Q: How does a nanobody grip a site where small strand residues and a few hydrophobic side chains lie among acidic loops and an arginine?

A: It has to cover the nonpolar patches without leaving buried charges unpaired. The target here is a GH32 C-terminal domain-containing protein from Gluconobacter. Every structure and outcome we discuss is computed, and none is measured in a laboratory.

Q: These are the sequences, numbered sequentially rather than by an antibody scheme.

Target: MAWKLPDSVADCTDFADAVLELQLIIGPDGDVAVLTVAATEDGMFGTEILYDPTRRELVVDRSRSGVLVPDTTFTTRHVAPLSPQDGVVRLRVIVDRSSVEIFAADGLVRMTEVVFPPPHATTVTLGSYAGSACFRSVKARWFR

Starting nanobody: EVQLVESGGGLVQAGGSLRLSCVASGITVETATLAWYRQPPGNERDWVATITRYTPYYADSVKGRFTVSRDNAKNTLYLQMNSLEPEDTATYYCWDFNNQIWGQGTLVTVSS

In silico complex, binder last:
């Protein structure tokens, strides 16, 4: 299941910088959380950020972030180990015109992805595989 | 060669249900980004639903009534359509993002 961000999310008509901060509460069922940024409403483009609490992995997949030419040298999926702190994963995601930066574990885990979003790719969605992921303290703001 | 073949369309009364199938060959449905579109008579194709490797997305007009899913063993994409309305009458097409191809379409007619 996915839902749109709270009412405080500003419209990103020109791909202005945005900062997204949230807490992911790890439940007993091991459900995988999915955050999609720089996305089109039809889901055709977007950068997908996943947390798998069973594997304790943060995954970033940019394969649909925009116009990509697949070849053997172009890595589209990156994985970092990430353990929760007191049952919580805190994420800060910075979305720019050509990059997505993800910070977790107070900055000890950092992933930076070059992306090529189409002009209307301003949607953010939150969801999970089984629909039971819990997101708290979700904040989005524009930064110039 | 990548091929998408839709089936399951037909005539149904308003309020009824149908499940459409899109059987794929030449791609792996489990990891593909696939979408359903529909073309009402005399109109442009409209986006209905997308399923990525990770998550589904729905147009506002079908949210809560339609569900996209897949059966990896059968390499098949499904569209479950519930609470059908006459406005849902259209030819429904399966689309593969990576290869930019369409299926042939399957006609759904919803009568009053």
């Amino acid at each position: 299941m996915a839902w749109k961000l709270p009412d405080s999310v500003a419209d990103c008509t020109d791909f202005a910088d945005a900062v997204l901060e949230l807490q992911l509460i790890i439940g007993p069922d091991g459900d995988v959380a999915v955050l999609t940024v720089a996305a089109t409403e039809d889901g055709m483009f977007g950068t997908e950020i996943l947390y798998d609490p069973t594997r304790r992995e943060l995954v970033v997949d940019r394969s649909r972030s925009g116009v990509l030419v697949p070849d053997t040298t172009f890595t589209t999926r990156h994985v970092a180990p990430l353990s929760p702190q007191d049952g919580v994963v805190r994420l800060r995601v910075i979305v720019d015109r050509s990059s997505v930066e993800i910070f977790a574990a107070d900055g000890l885990v950092r992933m930076t992805e070059v992306v090529f979003p189409p002009p209307h790719a301003t949607t953010v969605t939150l969801g999970s595989y089984a629909g039971s992921a819990c997101f708290r303290s979700v904040k989005a703001r524009w930064f110039r | 060669e990548v091929q998408l073949v839709e089936s399951g369309g037909g005539l149904v009364q308003a309020g009824g249900s149908l499940r459409l199938s899109c059987v794929a060959s030449g791609i792996t449905v489990e990891t593909a980004t696939l979408a359903w579109y529909r073309q009402p008579p005399g109109n442009e194709r409209d986006w209905v639903a997308t399923i990525t490797r990770y998550t589904p997305y729905y147009a506002d007009s079908v949210k809560g009534r339609f569900t996209v899913s897949r059966d990896n063993a059968k390499n098949t994409l499904y569209l479950q359509m519930n609470s059908l309305e006459p406005e849902d009458t259209a030819t429904y097409y399966c689309w593969d993002f990576n290869n930019q191809i369409w299926g042939q379409g399957t006609l759904v007619t919803v009568s009053s």

What happens with Thr52 to Phe, Arg53 to Ile, Tyr54 to Asp and Tyr57 to Arg, all in the binder's CDR2?

A: The variant is predicted to bind far more weakly, and has no reliable pose. Originally, Thr52, Tyr54 and Tyr57 hydrogen-bond to the target's Glu48, Asp61 and Thr36, respectively. Asp54 could put like charges together, though no edit is isolated.

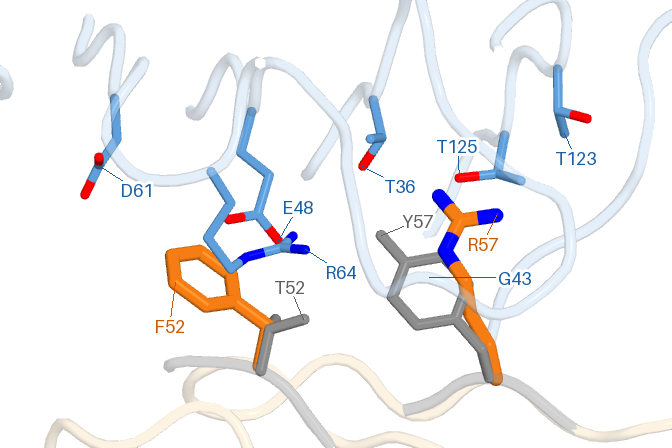
Tyr57 to Arg and Thr52 to Phe, overlaid on the earlier pose near the target's Thr36 and Glu48, with old side chains gray, new ones orange and target residues blue. Each close-up shows one of several predicted models, with close polar atoms joined by dashes; the text goes by what most predictions agree on, which may be fewer bonds.

Q: What about Tyr54 to Ser with Tyr57 to Ser?

A: Predicted binding is tighter, making this the current lead. Tyr54 lay against the target's Glu48, Leu50, Asp61 and Tyr129; Ser54 meets Val34, Ser128 and Tyr129, with a backbone-to-backbone hydrogen bond to Ser128. The binder's Arg53 leaves the target's Arg77 for Tyr129, while Ser57 and Thr52 lose their hydrogen bonds. Smaller side chains may let the loop settle against the strand.

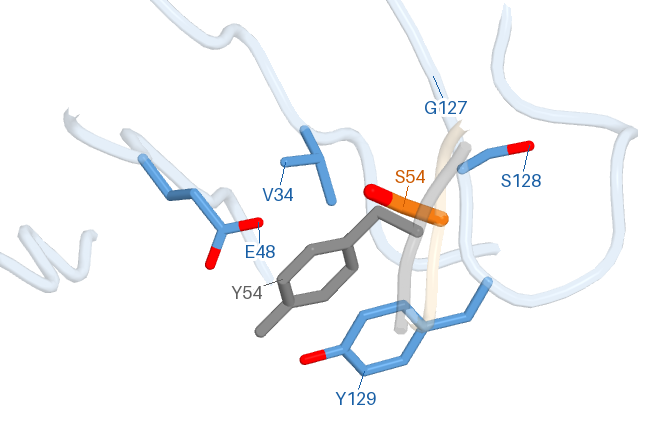
Tyr54 to Ser by the target's Val34, Ser128 and Tyr129, with the old binder overlaid on the new pose.

Q: And Glu30 to Leu in CDR1 with Phe97 to Leu in CDR3?

A: Together they are predicted to destabilize the complex greatly, leaving its arrangement uncertain. Glu30 had no steady contact, while Phe97 rested on the target's Met44, Phe45 and Arg64. The old contacts don't settle the cause.

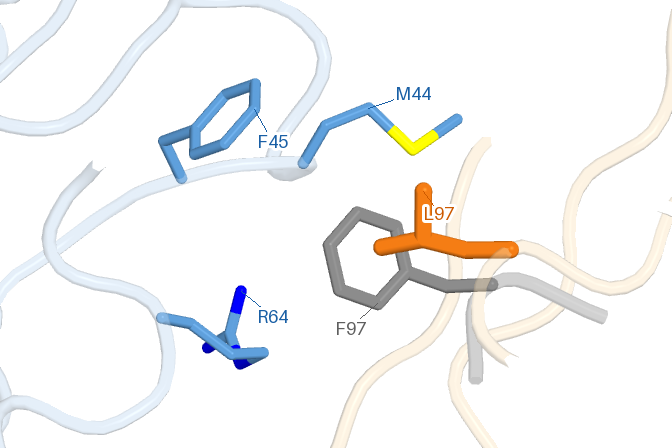
Phe97 to Leu beside the target's Met44, Phe45 and Arg64.

Q: Thr52 to Ile, Ser54 to Asn, Ser57 to Arg and Phe97 to Leu?

A: Much weaker binding is predicted, without a dependable pose. Thr52 and Ser57 only grazed the target around Gly43, so larger replacements may not fit.

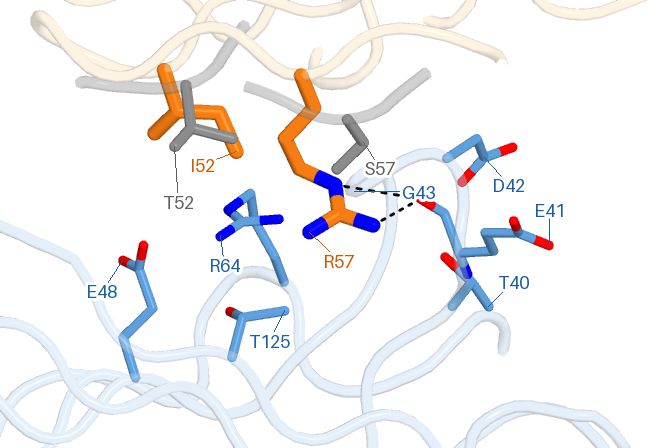
Ser57 to Arg and Thr52 to Ile near the target's Asp42, Gly43 and Arg64.

Q: How do Arg53 to Leu, Ser54 to His and Thr55 to Tyr fare?

A: They are predicted to destabilize the complex severely, and no clear pose emerges. This stretch ran along the target's Thr125 to Tyr129, where added rings could crowd the backbone.

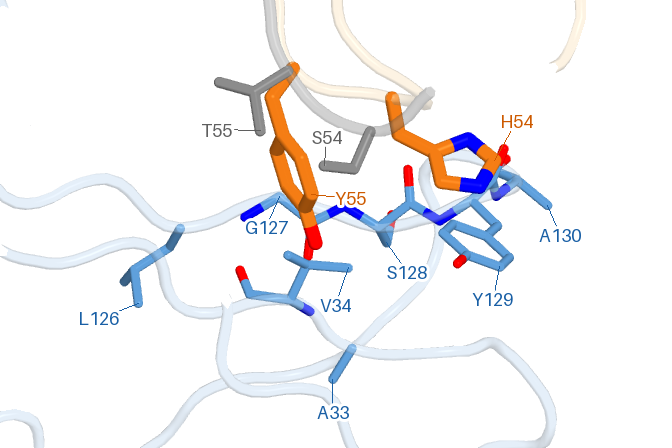
Thr55 to Tyr and Ser54 to His, overlaid on the earlier pose by the target's Gly127, Ser128 and Tyr129.

Q: Thr52 to Tyr, Ser54 to Gly, Ser57 to Leu and Trp95 to Phe?

A: This variant is predicted to bind much more weakly and cannot be placed with confidence. Glycine may loosen the loop at the target's Ser128, and phenylalanine offers less surface to the target's Met44.

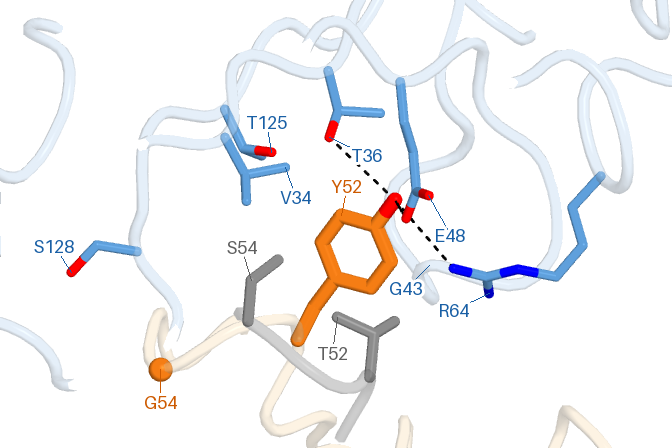
Thr52 to Tyr and Ser54 to Gly near the target's Val34, Arg64 and Ser128.

Q: Thr33 to Val in CDR1, Pro56 to Gly and Phe97 to Leu?

A: These are predicted to stabilize the complex, and all pass into the current lead. Val33 lies against the target's Arg64, as threonine did. Leu97 keeps the target's Met44 but gives up Phe45 and Arg64, so a ring there seems dispensable. Position 56 has no steady contact either way. The contacts don't explain the gain.

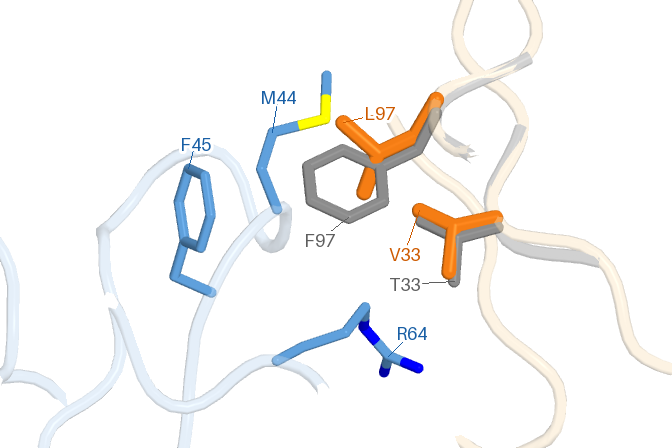
Phe97 to Leu and Thr33 to Val beside the target's Met44, Phe45 and Arg64.

Q: Arg53 to Met, Ser54 to Tyr, Thr55 to Arg and Leu97 to Trp?

A: Predicted binding is far weaker, with no trustworthy pose. Positions 54, 55 and 97 all grow, perhaps overfilling the space by the target's Ser128, Gly127 and Met44.

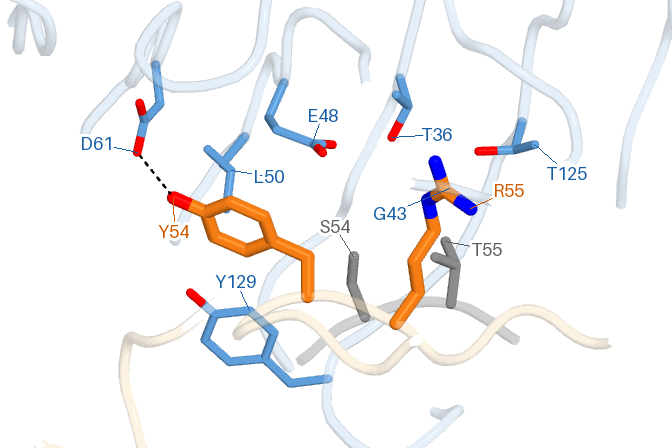
Ser54 to Tyr and Thr55 to Arg near the target's Glu48, Thr125 and Tyr129.

Q: Glu30 to Leu, Gly56 to Lys, Ser57 to Tyr and, in CDR3, Gln100 to Glu?

A: The variant is predicted to bind more tightly and becomes the current lead. Where serine merely brushed the target, Tyr57 covers its Asp42, Gly43 and Thr125. The binder's Thr55 also settles onto that threonine, though Thr50 loses the target's Met44. The other edited positions make no steady contact, so the ring is a plausible but unproven cause.

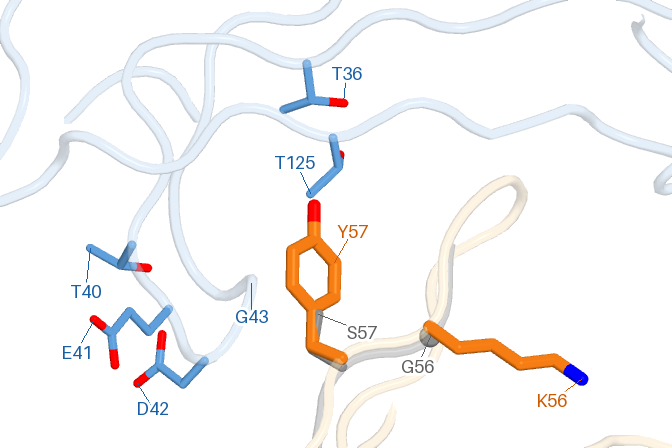
Ser57 to Tyr and Gly56 to Lys near the target's Asp42, Gly43 and Thr125.

Q: Thr52 to Asp, Tyr57 to Gln and Leu97 to Ile?

A: A large destabilization is predicted, and the pose is unresolved. Glutamine removes the ring over the target's Gly43, and Asp52 could be repelled by the target's Glu48.

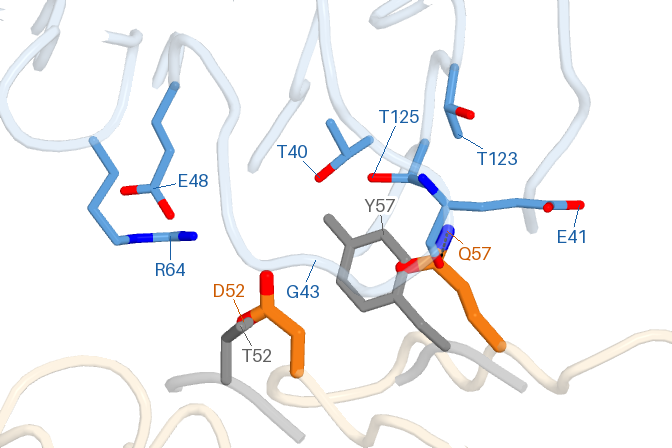
Tyr57 to Gln and Thr52 to Asp near the target's Gly43, Glu48 and Thr125.

Q: Thr31 to Glu in CDR1, Ser54 to Tyr and Tyr57 to Phe?

A: The prediction is for much weaker binding. Phe57 keeps tyrosine's contacts, and position 31 still has no steady partner. Tyr54 trades the bond to the target's Ser128 for contact with Glu48 and Leu50, while the binder's Arg53 and Thr55 lose their partners. The ring at 54 may displace the loop.

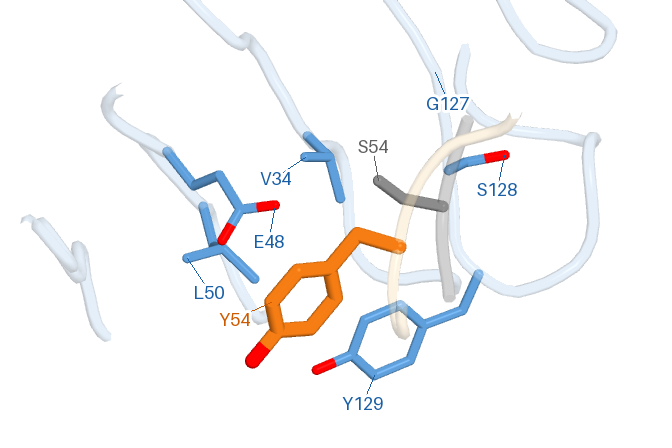
Ser54 to Tyr among the target's Val34, Glu48, Leu50 and Ser128.

Q: Leu30 to Glu, Ser54 to Tyr, Tyr57 to Phe and Leu97 to Tyr?

A: These are predicted to destabilize the complex strongly. Yet Glu30 gains a hydrogen bond to the target's Tyr129, Tyr97 adds the target's Arg64, Phe57 holds its contacts, and Tyr54 keeps the backbone bond. That bond alone is apparently insufficient. The binder's Thr55 again leaves the target's Thr125, but the contacts hardly explain so large a loss.

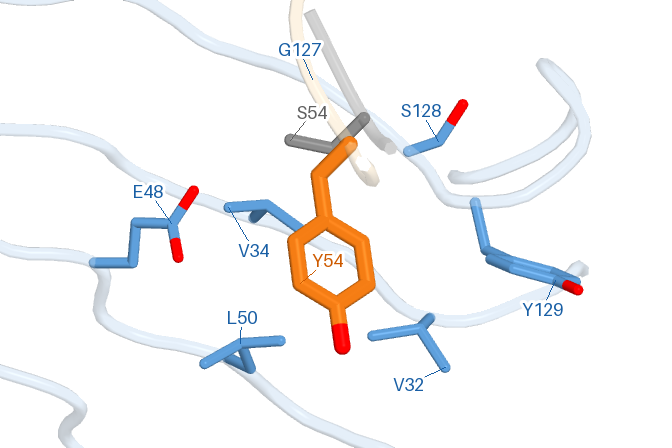
Ser54 to Tyr beside the target's Val34, Leu50, Ser128 and Tyr129.

Q: Val33 to Gln with Thr52 to Asp?

A: The pair is predicted to bind far more weakly, in no well-defined orientation. Both positions bordered the target's Arg64, where a longer amide or a new charge may be hard to accommodate.

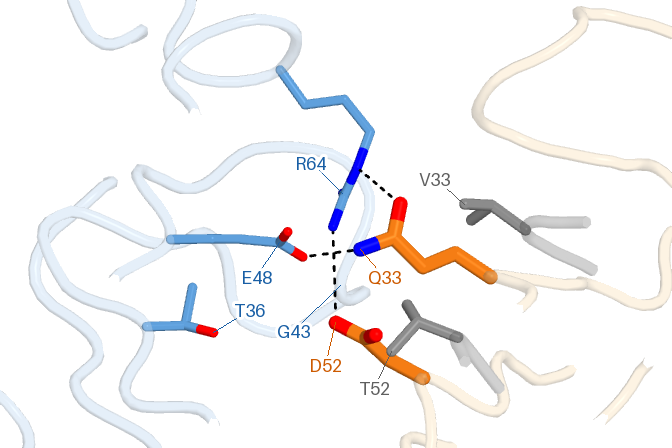
Val33 to Gln and Thr52 to Asp near the target's Glu48 and Arg64.

Q: Val33 to Thr, Arg53 to Glu and Ser54 to Tyr?

A: Predicted stability falls sharply. Thr33 still meets the target's Arg64. Glu53 leaves the target's Tyr129 for a salt bridge with Arg77, close to the like-charged Asp61. Tyr54 abandons the target's Ser128 for Leu50 and Arg77, and the binder's Thr55 and Tyr57 lose the target's Thr125. The new polar bonds seem a poor exchange.

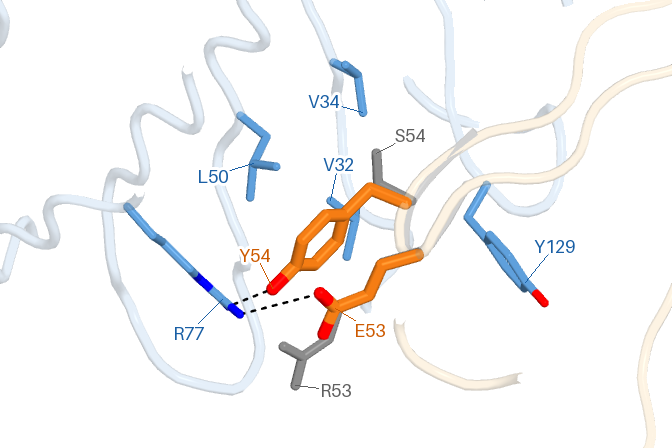
Ser54 to Tyr and Arg53 to Glu by the target's Leu50 and Arg77, with the old binder overlaid on the new pose.

Q: Ala35 to Val in CDR1 with Thr52 to Phe?

A: Binding is predicted to be much weaker, with the docking uncertain. Ala35 skimmed the target's Met44, and Thr52 its Gly43 and Arg64. Light contact need not mean spare room.

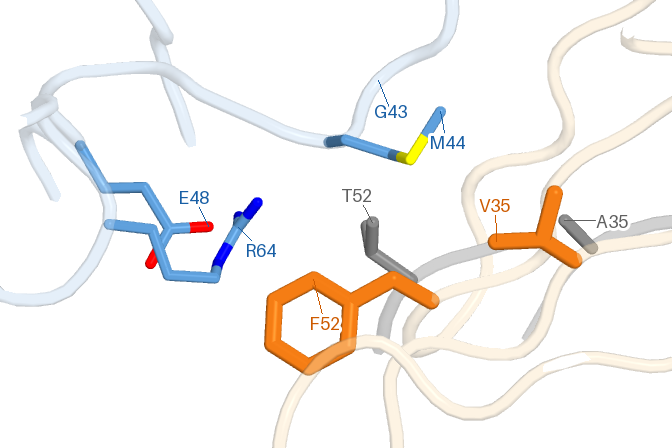
Thr52 to Phe and Ala35 to Val near the target's Gly43, Met44 and Arg64.

Q: Leu30 to Glu, Val33 to Thr and Ser54 to Tyr?

A: These reversions are predicted to destabilize the complex greatly. Contacts at 30 and 33 are unchanged, but Tyr54 swaps the target's Ser128 for hydrogen bonds to Asp61 and Arg77. The binder's Arg53 approaches that like-charged arginine, and Thr55 and Tyr57 lose the target's Thr125. CDR2 seems to slip toward its starting arrangement.

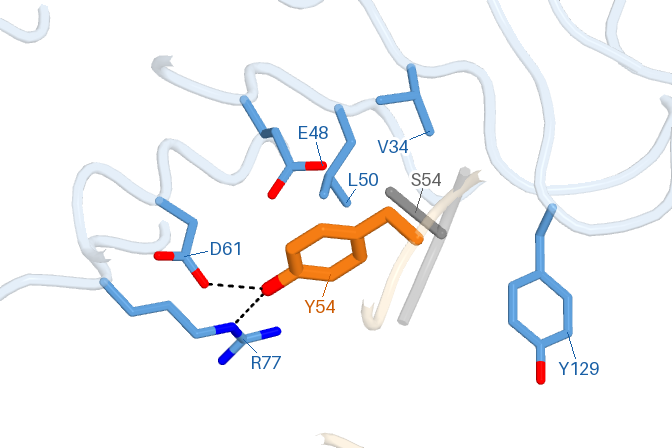
Ser54 to Tyr near the target's Glu48, Asp61 and Arg77, with the old binder overlaid on the new pose.

Q: Which design is best overall?

A: The current lead, predicted with a confident interface to bind far more tightly than the start. It carries Leu30, Val33, Ser54, Lys56, Leu97 and Glu100, with Tyr57 restored.

Final nanobody: EVQLVESGGGLVQAGGSLRLSCVASGITVLTAVLAWYRQPPGNERDWVATITRSTKYYADSVKGRFTVSRDNAKNTLYLQMNSLEPEDTATYYCWDLNNEIWGQGTLVTVSS

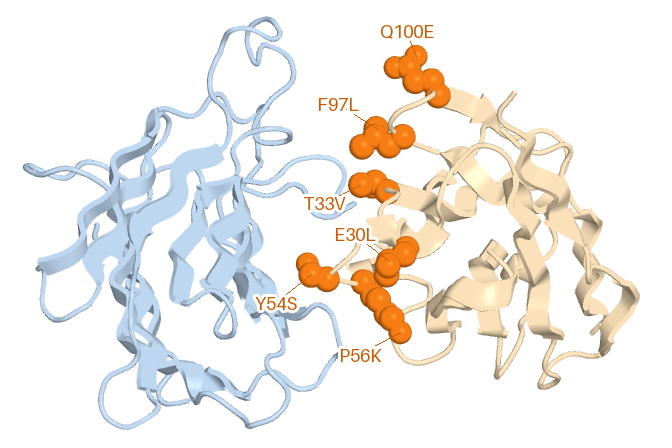
The final complex, with the target pale blue, the binder pale orange and side chains that differ from the start as orange spheres.

Q: What does this target want from a binder?

A: The predictions favor a small serine at binder position 54, pairing backbones with the target's Ser128, flanked by Arg53 on the target's Tyr129 and Thr55 on its Thr125. They favor a tyrosine ring at 57 over the target's Asp42 and Gly43, and compact nonpolar residues at 33 and 97 against its Arg64 and Met44. The binder's Tyr37, Trp47 and Thr50 support these along the target's loop from Glu41 to Met44.

They disfavor bulk at 54 or 55, replacing Thr52, and polar bonds toward the target's Asp61 and Arg77 that cost contact with the strand. Since every variant combines edits, each preference remains an inference.